# Fitting a nanobody to ribosomal protein bL9

How can a binder cover greasy side chains without stranding the charged groups beside them? This site on large ribosomal subunit protein bL9, from the Patescibacteria group, poses that problem: its strands and helices mix leucine, valine and phenylalanine with lysine, arginine and glutamate. All structures and binding effects here are computational estimates that experiments would have to confirm.

Target sequence: MKVIMLADVKKVGQRGTLITVADGYAQNVLIPKKLALPATAENVRSFEKRNQSAKDKVAMDATLAKKALAEIDGKVIEIQAKANEKGTLFESIHAKQVAQAILKQFKMSVPEDSILIVDGPIKKLGSHRVEVKIQSAFAELTVSLTGVN

Starting nanobody: QVQLVESGGGSVQAGGSLRLSCAASGKTLNIAYMGWFRQAPGKEREGVAALNTIKGTTYYADSVKGRFTVSLDNAKNTVYLQMNSLKPEDTALYYCAATNNLLARVFPPSSYDYWGQGTQVTVSA

Predicted complex (target, then binder):
Amino acid sequence: MKVIMLADVKKVGQRGTLITVADGYAQNVLIPKKLALPATAENVRSFEKRNQSAKDKVAMDATLAKKALAEIDGKVIEIQAKANEKGTLFESIHAKQVAQAILKQFKMSVPEDSILIVDGPIKKLGSHRVEVKIQSAFAELTVSLTGVN
Amino acid sequence: QVQLVESGGGSVQAGGSLRLSCAASGKTLNIAYMGWFRQAPGKEREGVAALNTIKGTTYYADSVKGRFTVSLDNAKNTVYLQMNSLKPEDTALYYCAATNNLLARVFPPSSYDYWGQGTQVTVSA
């Protein structure tokens, strides 16, 4: 049975995604607990309408995104993280930490989902490529990770 | 996981037509949006057309409205892009993309999780 996830459920799916699950699990667990809806055209339409204001805001920001990303393209972001003696991080750096660093260092708020860490999760000190894409706007940045204790 | 394979690219004179195909395999039942993107040399990848697989709603960039039509064949897990009245400006590498996320914005490339390798379309004057 195909369902729309209404909330994040571990090992099942993230809010807003379509997934296929066993009919009994959907009908007896997810739907009664309001964790999912059947993925009918009507339910998809209603779900998307409730999220339309976020889509409208993003469309209005597209022109601003081109200008903003041009200003940070080719820039370096400094992040300090705890690492062992081989330079391996104790906690990986993900898009959230990159977004926070961009906000702090460039006064620019970018969505986490617009950030791609090119070579996968950052697990070591040094320089790492990241990309920021918002609609047709693009920037390539370098994350410079330095160790702290 | 979803694999996407484009086909149908080629060379055509201005005013001509081409039909692109994108065959999907893997966990295709979970696809919410399928989209077509293009990238011309020296330019950024841009959204061209997209389709919601549940509602059937189609979306088009302004530059292609009235000329391009996106459609889905559920039995074949294949999305098509019919391109009519082609212009030299339509010359690009065309990509198919997919996501399972209903909260995704339709045209940003970052909204899509799965990508094909691309198929070249060349339109001569």

Numbering runs sequentially along each chain, without an antibody scheme. Swaps are always in the binder, and each trial is compared with the reference, the best design so far.

## Leu29 to His, Arg105 to Trp

Leu29 in CDR1 makes a backbone hydrogen bond to target Lys2, while Arg105 in CDR3 rests on target Val58. Do aromatic rings suit these positions?

The variant is inferior by the score. Its placement is too uncertain to explain why.

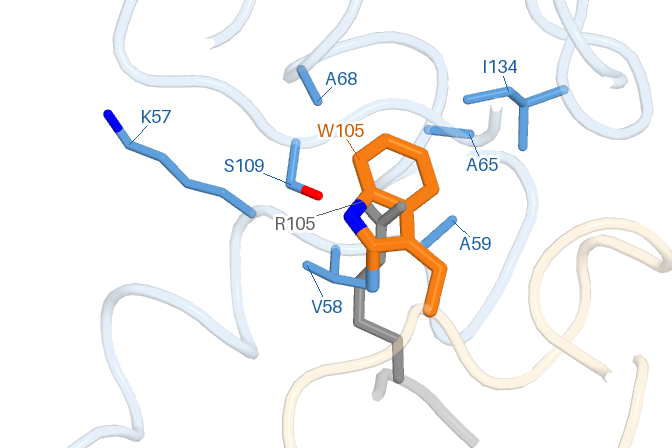
Arg105 to Trp near target Val58 and Ala59, with the old side chain gray, the new one orange and target residues blue. In every panel, a dashed line is a polar contact in that particular model; the text goes by what most predictions agree on, which may be fewer bonds.

## Tyr33 to Leu, Leu103 to Phe

Tyr33 in CDR1 hydrogen-bonds to target Glu48, and Leu103 in CDR3 lies against target Gly16, Phe47 and Asn51. What does a greasier pair do?

It proves inferior by the score, with no reliable pose. Leucine cannot replace tyrosine's hydroxyl bond, which may contribute.

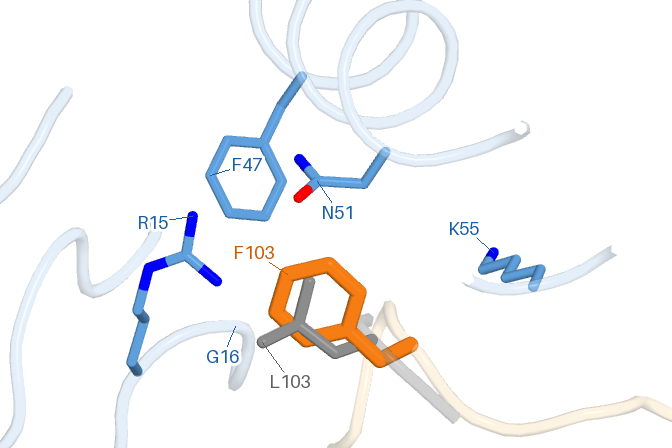
Leu103 to Phe near target Gly16, Phe47 and Asn51.

## Leu102 to Ser, Pro108 to Gln

In CDR3, Leu102 nestles among target Ile4, Leu18, Val44 and Phe47, its backbone bonded to target Gly16. Pro108 has no lasting contact. How do polar replacements fare?

By the score, they are inferior. No dependable pose emerges, but serine probably leaves the hydrophobic patch underfilled.

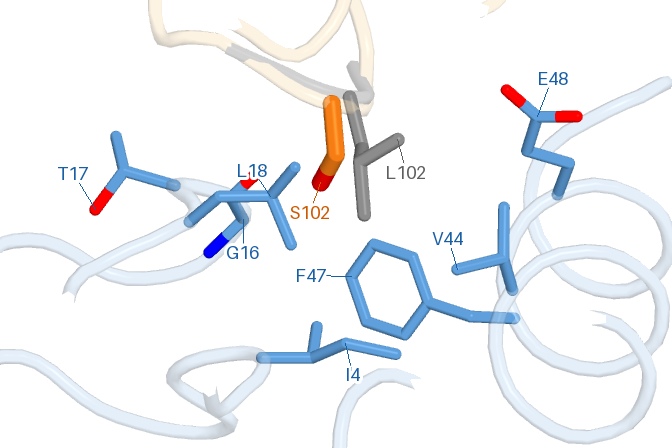
Leu102 to Ser, overlaid on the earlier pose, near target Ile4, Leu18, Val44 and Phe47.

## Leu29 to Phe, Asn30 to Arg

Next to Leu29 and its bond to target Lys2, Asn30 touches target Leu18 and Ile19 and hydrogen-bonds to target Thr20. Does CDR1 gain from bulk?

The result is inferior by the score, and the pose is unresolved. Arginine may be too long to reproduce asparagine's close bonding.

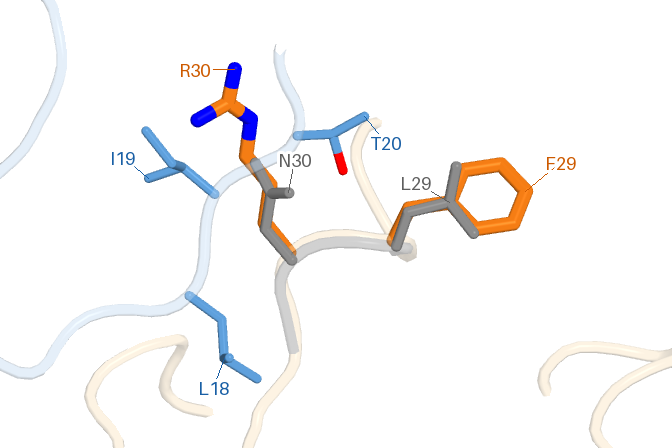
Asn30 to Arg and Leu29 to Phe, overlaid on the earlier pose, near target Leu18, Ile19 and Thr20.

## Asn30 to Asp, Asn101 to Asp

Asn30 bonds to target Thr20, and Asn101 in CDR3 leans on target Thr17. What if both keep their shape but acquire a charge?

This pair is inferior by the score and cannot be placed confidently. Aspartate lacks the amide's hydrogen-bond donor and is costlier to bury, either of which might matter.

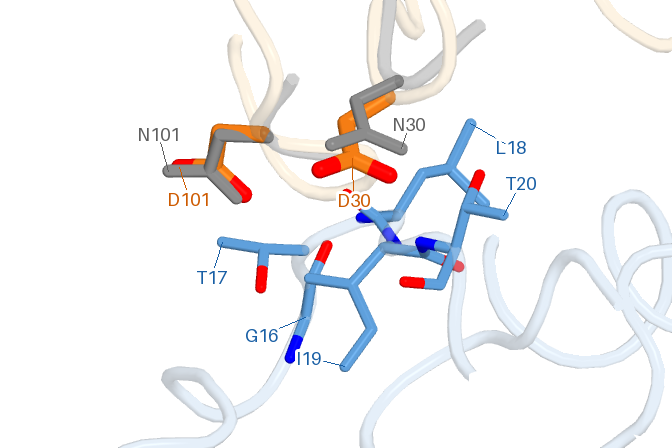
Asn30 to Asp and Asn101 to Asp, overlaid on the earlier pose, near target Thr17 and Thr20.

## Tyr59 to Phe, Leu103 to Thr

Tyr59 in CDR2 has no persistent contact, whereas Leu103 meets target Gly16, Phe47 and Asn51. How does trimming both work out?

The score marks it inferior. The pose is uncertain, though threonine plausibly covers less of target Phe47.

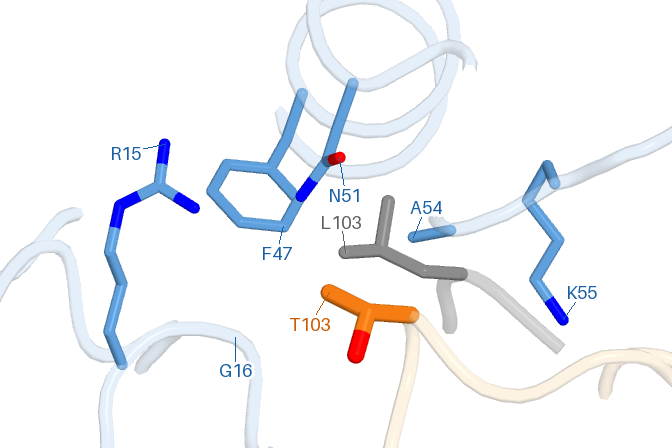
Leu103 to Thr near target Gly16, Phe47 and Asn51.

## Asn52 to Arg, Ile54 to Val

In CDR2, Asn52 grazes target Val44 and Glu48, and Ile54 contacts target Lys2, Leu18 and Val44. Is a positive charge near the glutamate useful?

Together the swaps are inferior by the score. Without a trustworthy pose, crowding by arginine and lost packing from valine both remain guesses.

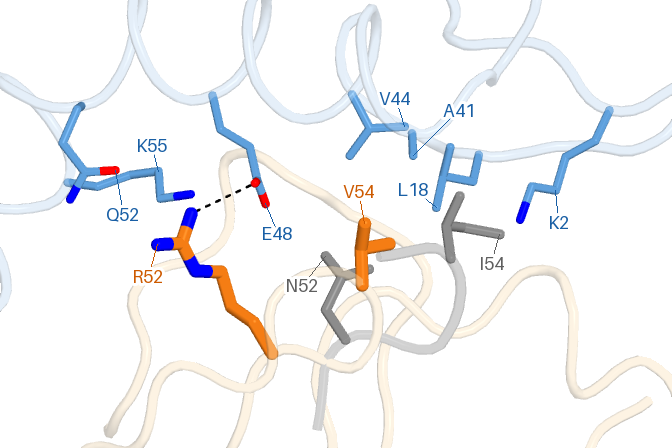
Ile54 to Val and Asn52 to Arg near target Leu18, Val44 and Glu48.

## Leu29 to Gln, Leu103 to Ile

Leu29 holds target Lys2 through a backbone bond, and Leu103 sits against target Gly16, Phe47 and Asn51. Does either need to be leucine?

The variant is about level by the score, so the reference stays. Its pose is doubtful, but glutamine could keep a backbone bond, and isoleucine preserves size and greasiness.

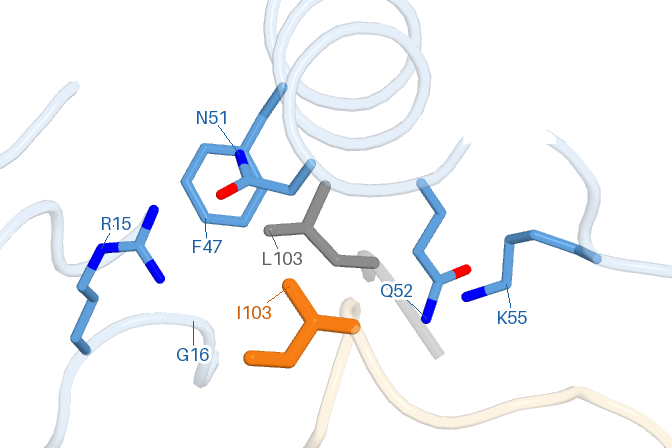
Leu103 to Ile near target Gly16, Phe47 and Asn51.

## Asn101 to Leu, Ser110 to Asn

Asn101 touches target Thr17, while Ser110 in CDR3 makes no steady contact. What follows from moving an amide off the interface?

The score is essentially unchanged, and the reference stands. The binder shifts: Leu101 meets target Gly16 and Tyr33 settles against target Glu48, but Asn30 and Leu102 lose target Leu18, and Leu102 also loses target Val44. Gains and losses may cancel.

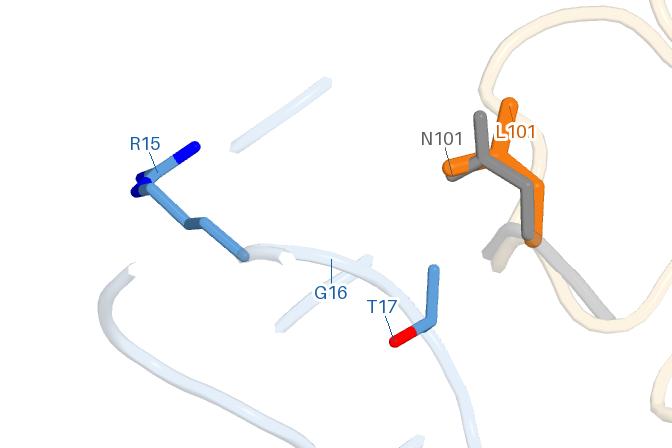
Asn101 to Leu near target Arg15, Gly16 and Thr17.

## Ala32 to Thr, Pro109 to Ile

Ala32 in CDR1 abuts target Leu18, and Pro109 in CDR3 has no stable contact. Do branched side chains help?

The design is inferior by the score, with no clear placement. Threonine may crowd the target, or removing proline may loosen the loop.

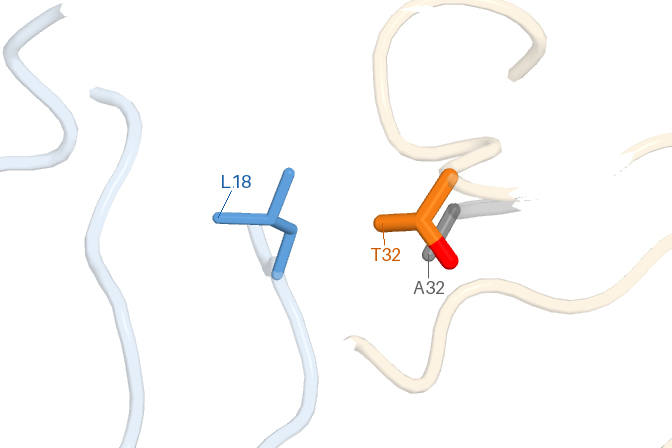
Ala32 to Thr beside target Leu18.

## Lys55 to Thr, Pro108 to Arg

Binder Lys55 in CDR2 lies along target Val44 and Arg45 and forms a salt bridge with target Glu48. Pro108 lacks a steady partner. What is that bridge worth?

The variant is superior by the score and becomes the reference, carrying both swaps forward. Thr55 keeps the packing without the bridge, and Arg108 only brushes target Asp113. Removing a positive charge beside target Arg45 may help, but neither swap is tested alone.

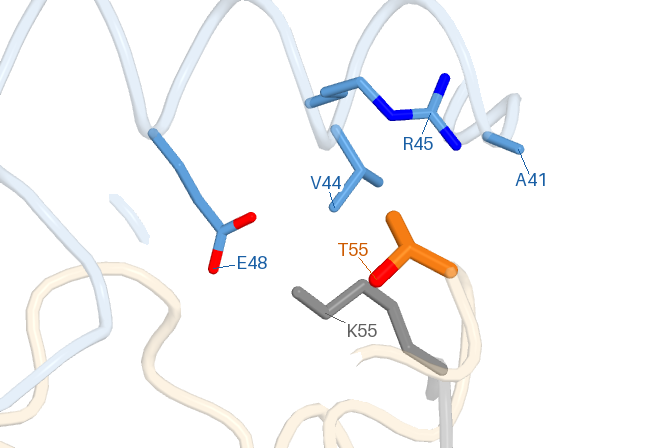
Binder Lys55 to Thr near target Val44, Arg45 and Glu48.

## Leu102 to Phe, Arg105 to Asn

Leu102 occupies the patch of target Ile4, Leu18, Val44 and Phe47, while Arg105 now has no steady contact. Is there room for a ring?

Superior by the score, this design becomes the reference with both swaps. Phe102 retains those partners and the backbone bond to target Gly16, and Asn105 finds no lasting partner. Elsewhere, Ala32 and Asn100 each lose a contact with target Leu18, and Ile54 loses target Ala41. The ring may fill the patch better, though the contacts alone do not explain the gain.

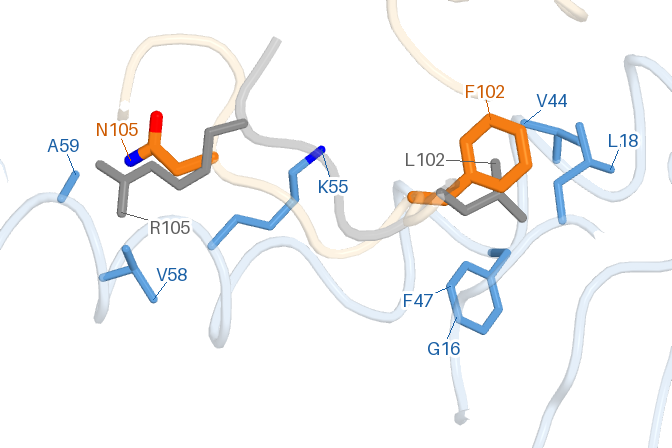
Leu102 to Phe and Arg105 to Asn near target Leu18, Val44, Phe47 and Val58.

## Phe102 to Ile, Leu103 to Phe

Phe102 covers the hydrophobic patch, and Leu103 now touches target Arg15, Gly16, Phe47 and Asn51. What happens when the ring moves one position along?

The design is far inferior by the score. Ile102 loses target Leu18 and Phe47, and Phe103 loses target Arg15 and Asn51. Tyr33's bond to target Glu48 also goes, although Asn52 and Thr55 now reach that glutamate. Poorer shape matching in CDR3 is the likely cause.

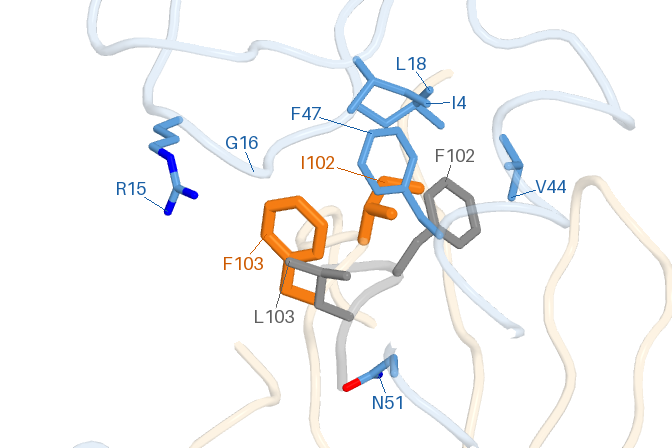
Phe102 to Ile and Leu103 to Phe near target Leu18, Phe47 and Asn51.

## Asn101 to Leu, Ala104 to Trp

Asn101 rests on target Thr17, and Ala104 in CDR3 has no regular contact. Can larger hydrophobic groups extend the interface?

By the score, the pair is inferior. The binder moves, bringing Leu101 to target Thr63 and Trp104 to target Lys55 and Leu64. Leu103 loses target Arg15, Gly16 and Phe47, which probably outweighs the new contacts.

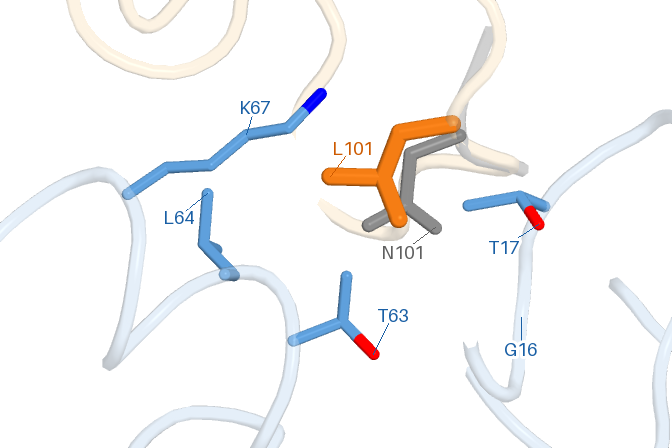
Asn101 to Leu, with the old binder overlaid on the new pose, near target Thr17, Thr63 and Leu64.

## Ile31 to Val, Ala104 to Ile

Ile31 in CDR1 only skims target Leu18, and Ala104 still lacks a steady partner. Do these peripheral positions matter?

The pair is superior by the score and joins the reference. Val31 still skims target Leu18, and Ile104 grazes target Lys55. Asn100 regains a hydrogen bond to target Leu18's backbone, while Ile54 loses target Leu18 and Phe102 loses target Phe47. The loops may sit better, but these contacts give no clear reason.

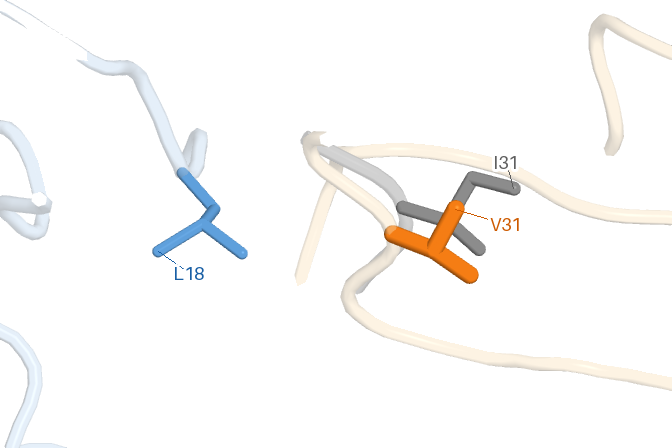
Ile31 to Val beside target Leu18.

## The resulting design

The best design carries Val31, Thr55, Phe102, Ile104, Asn105 and Arg108. It is far superior to the start by the score, and its predicted interface is moderately confident.

Final nanobody: QVQLVESGGGSVQAGGSLRLSCAASGKTLNVAYMGWFRQAPGKEREGVAALNTITGTTYYADSVKGRFTVSLDNAKNTVYLQMNSLKPEDTALYYCAATNNFLINVFRPSSYDYWGQGTQVTVSA

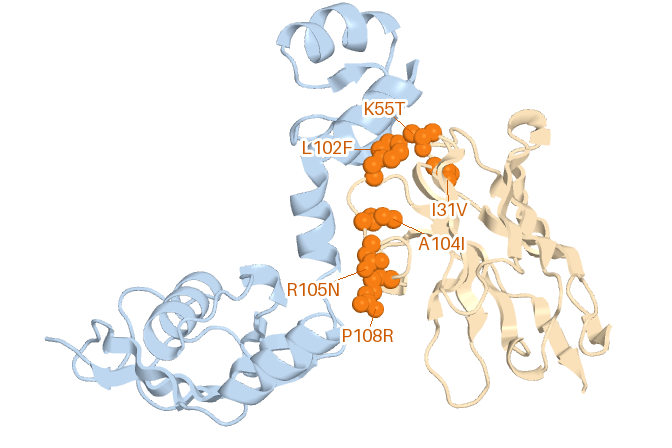
The final complex, with the target pale blue, the binder pale orange and side chains that differ from the start as orange spheres.

## What this target wants

The predictions favor a large hydrophobic side chain at binder position 102, with phenylalanine against target Ile4, Leu18 and Val44, and an aliphatic one at 103, with leucine against target Phe47 and Asn51. Backbone bonds from positions 29, 100 and 102 hold target Lys2, Leu18 and Gly16.

Around this core, they favor neutral polar groups: Asn30 for target Thr20, Asn101 by target Thr17, and Tyr33 and Asn52 for target Glu48. Ile54 and Thr55 cover target Val44, with no need for the original salt bridge.

Since every swap comes paired, the cautions are tentative. The predictions disfavor designs with serine or isoleucine at 102, phenylalanine or threonine at 103, a charge at 30, or tryptophan at 104. Both designs with leucine at 101 shift the pose without a predicted benefit.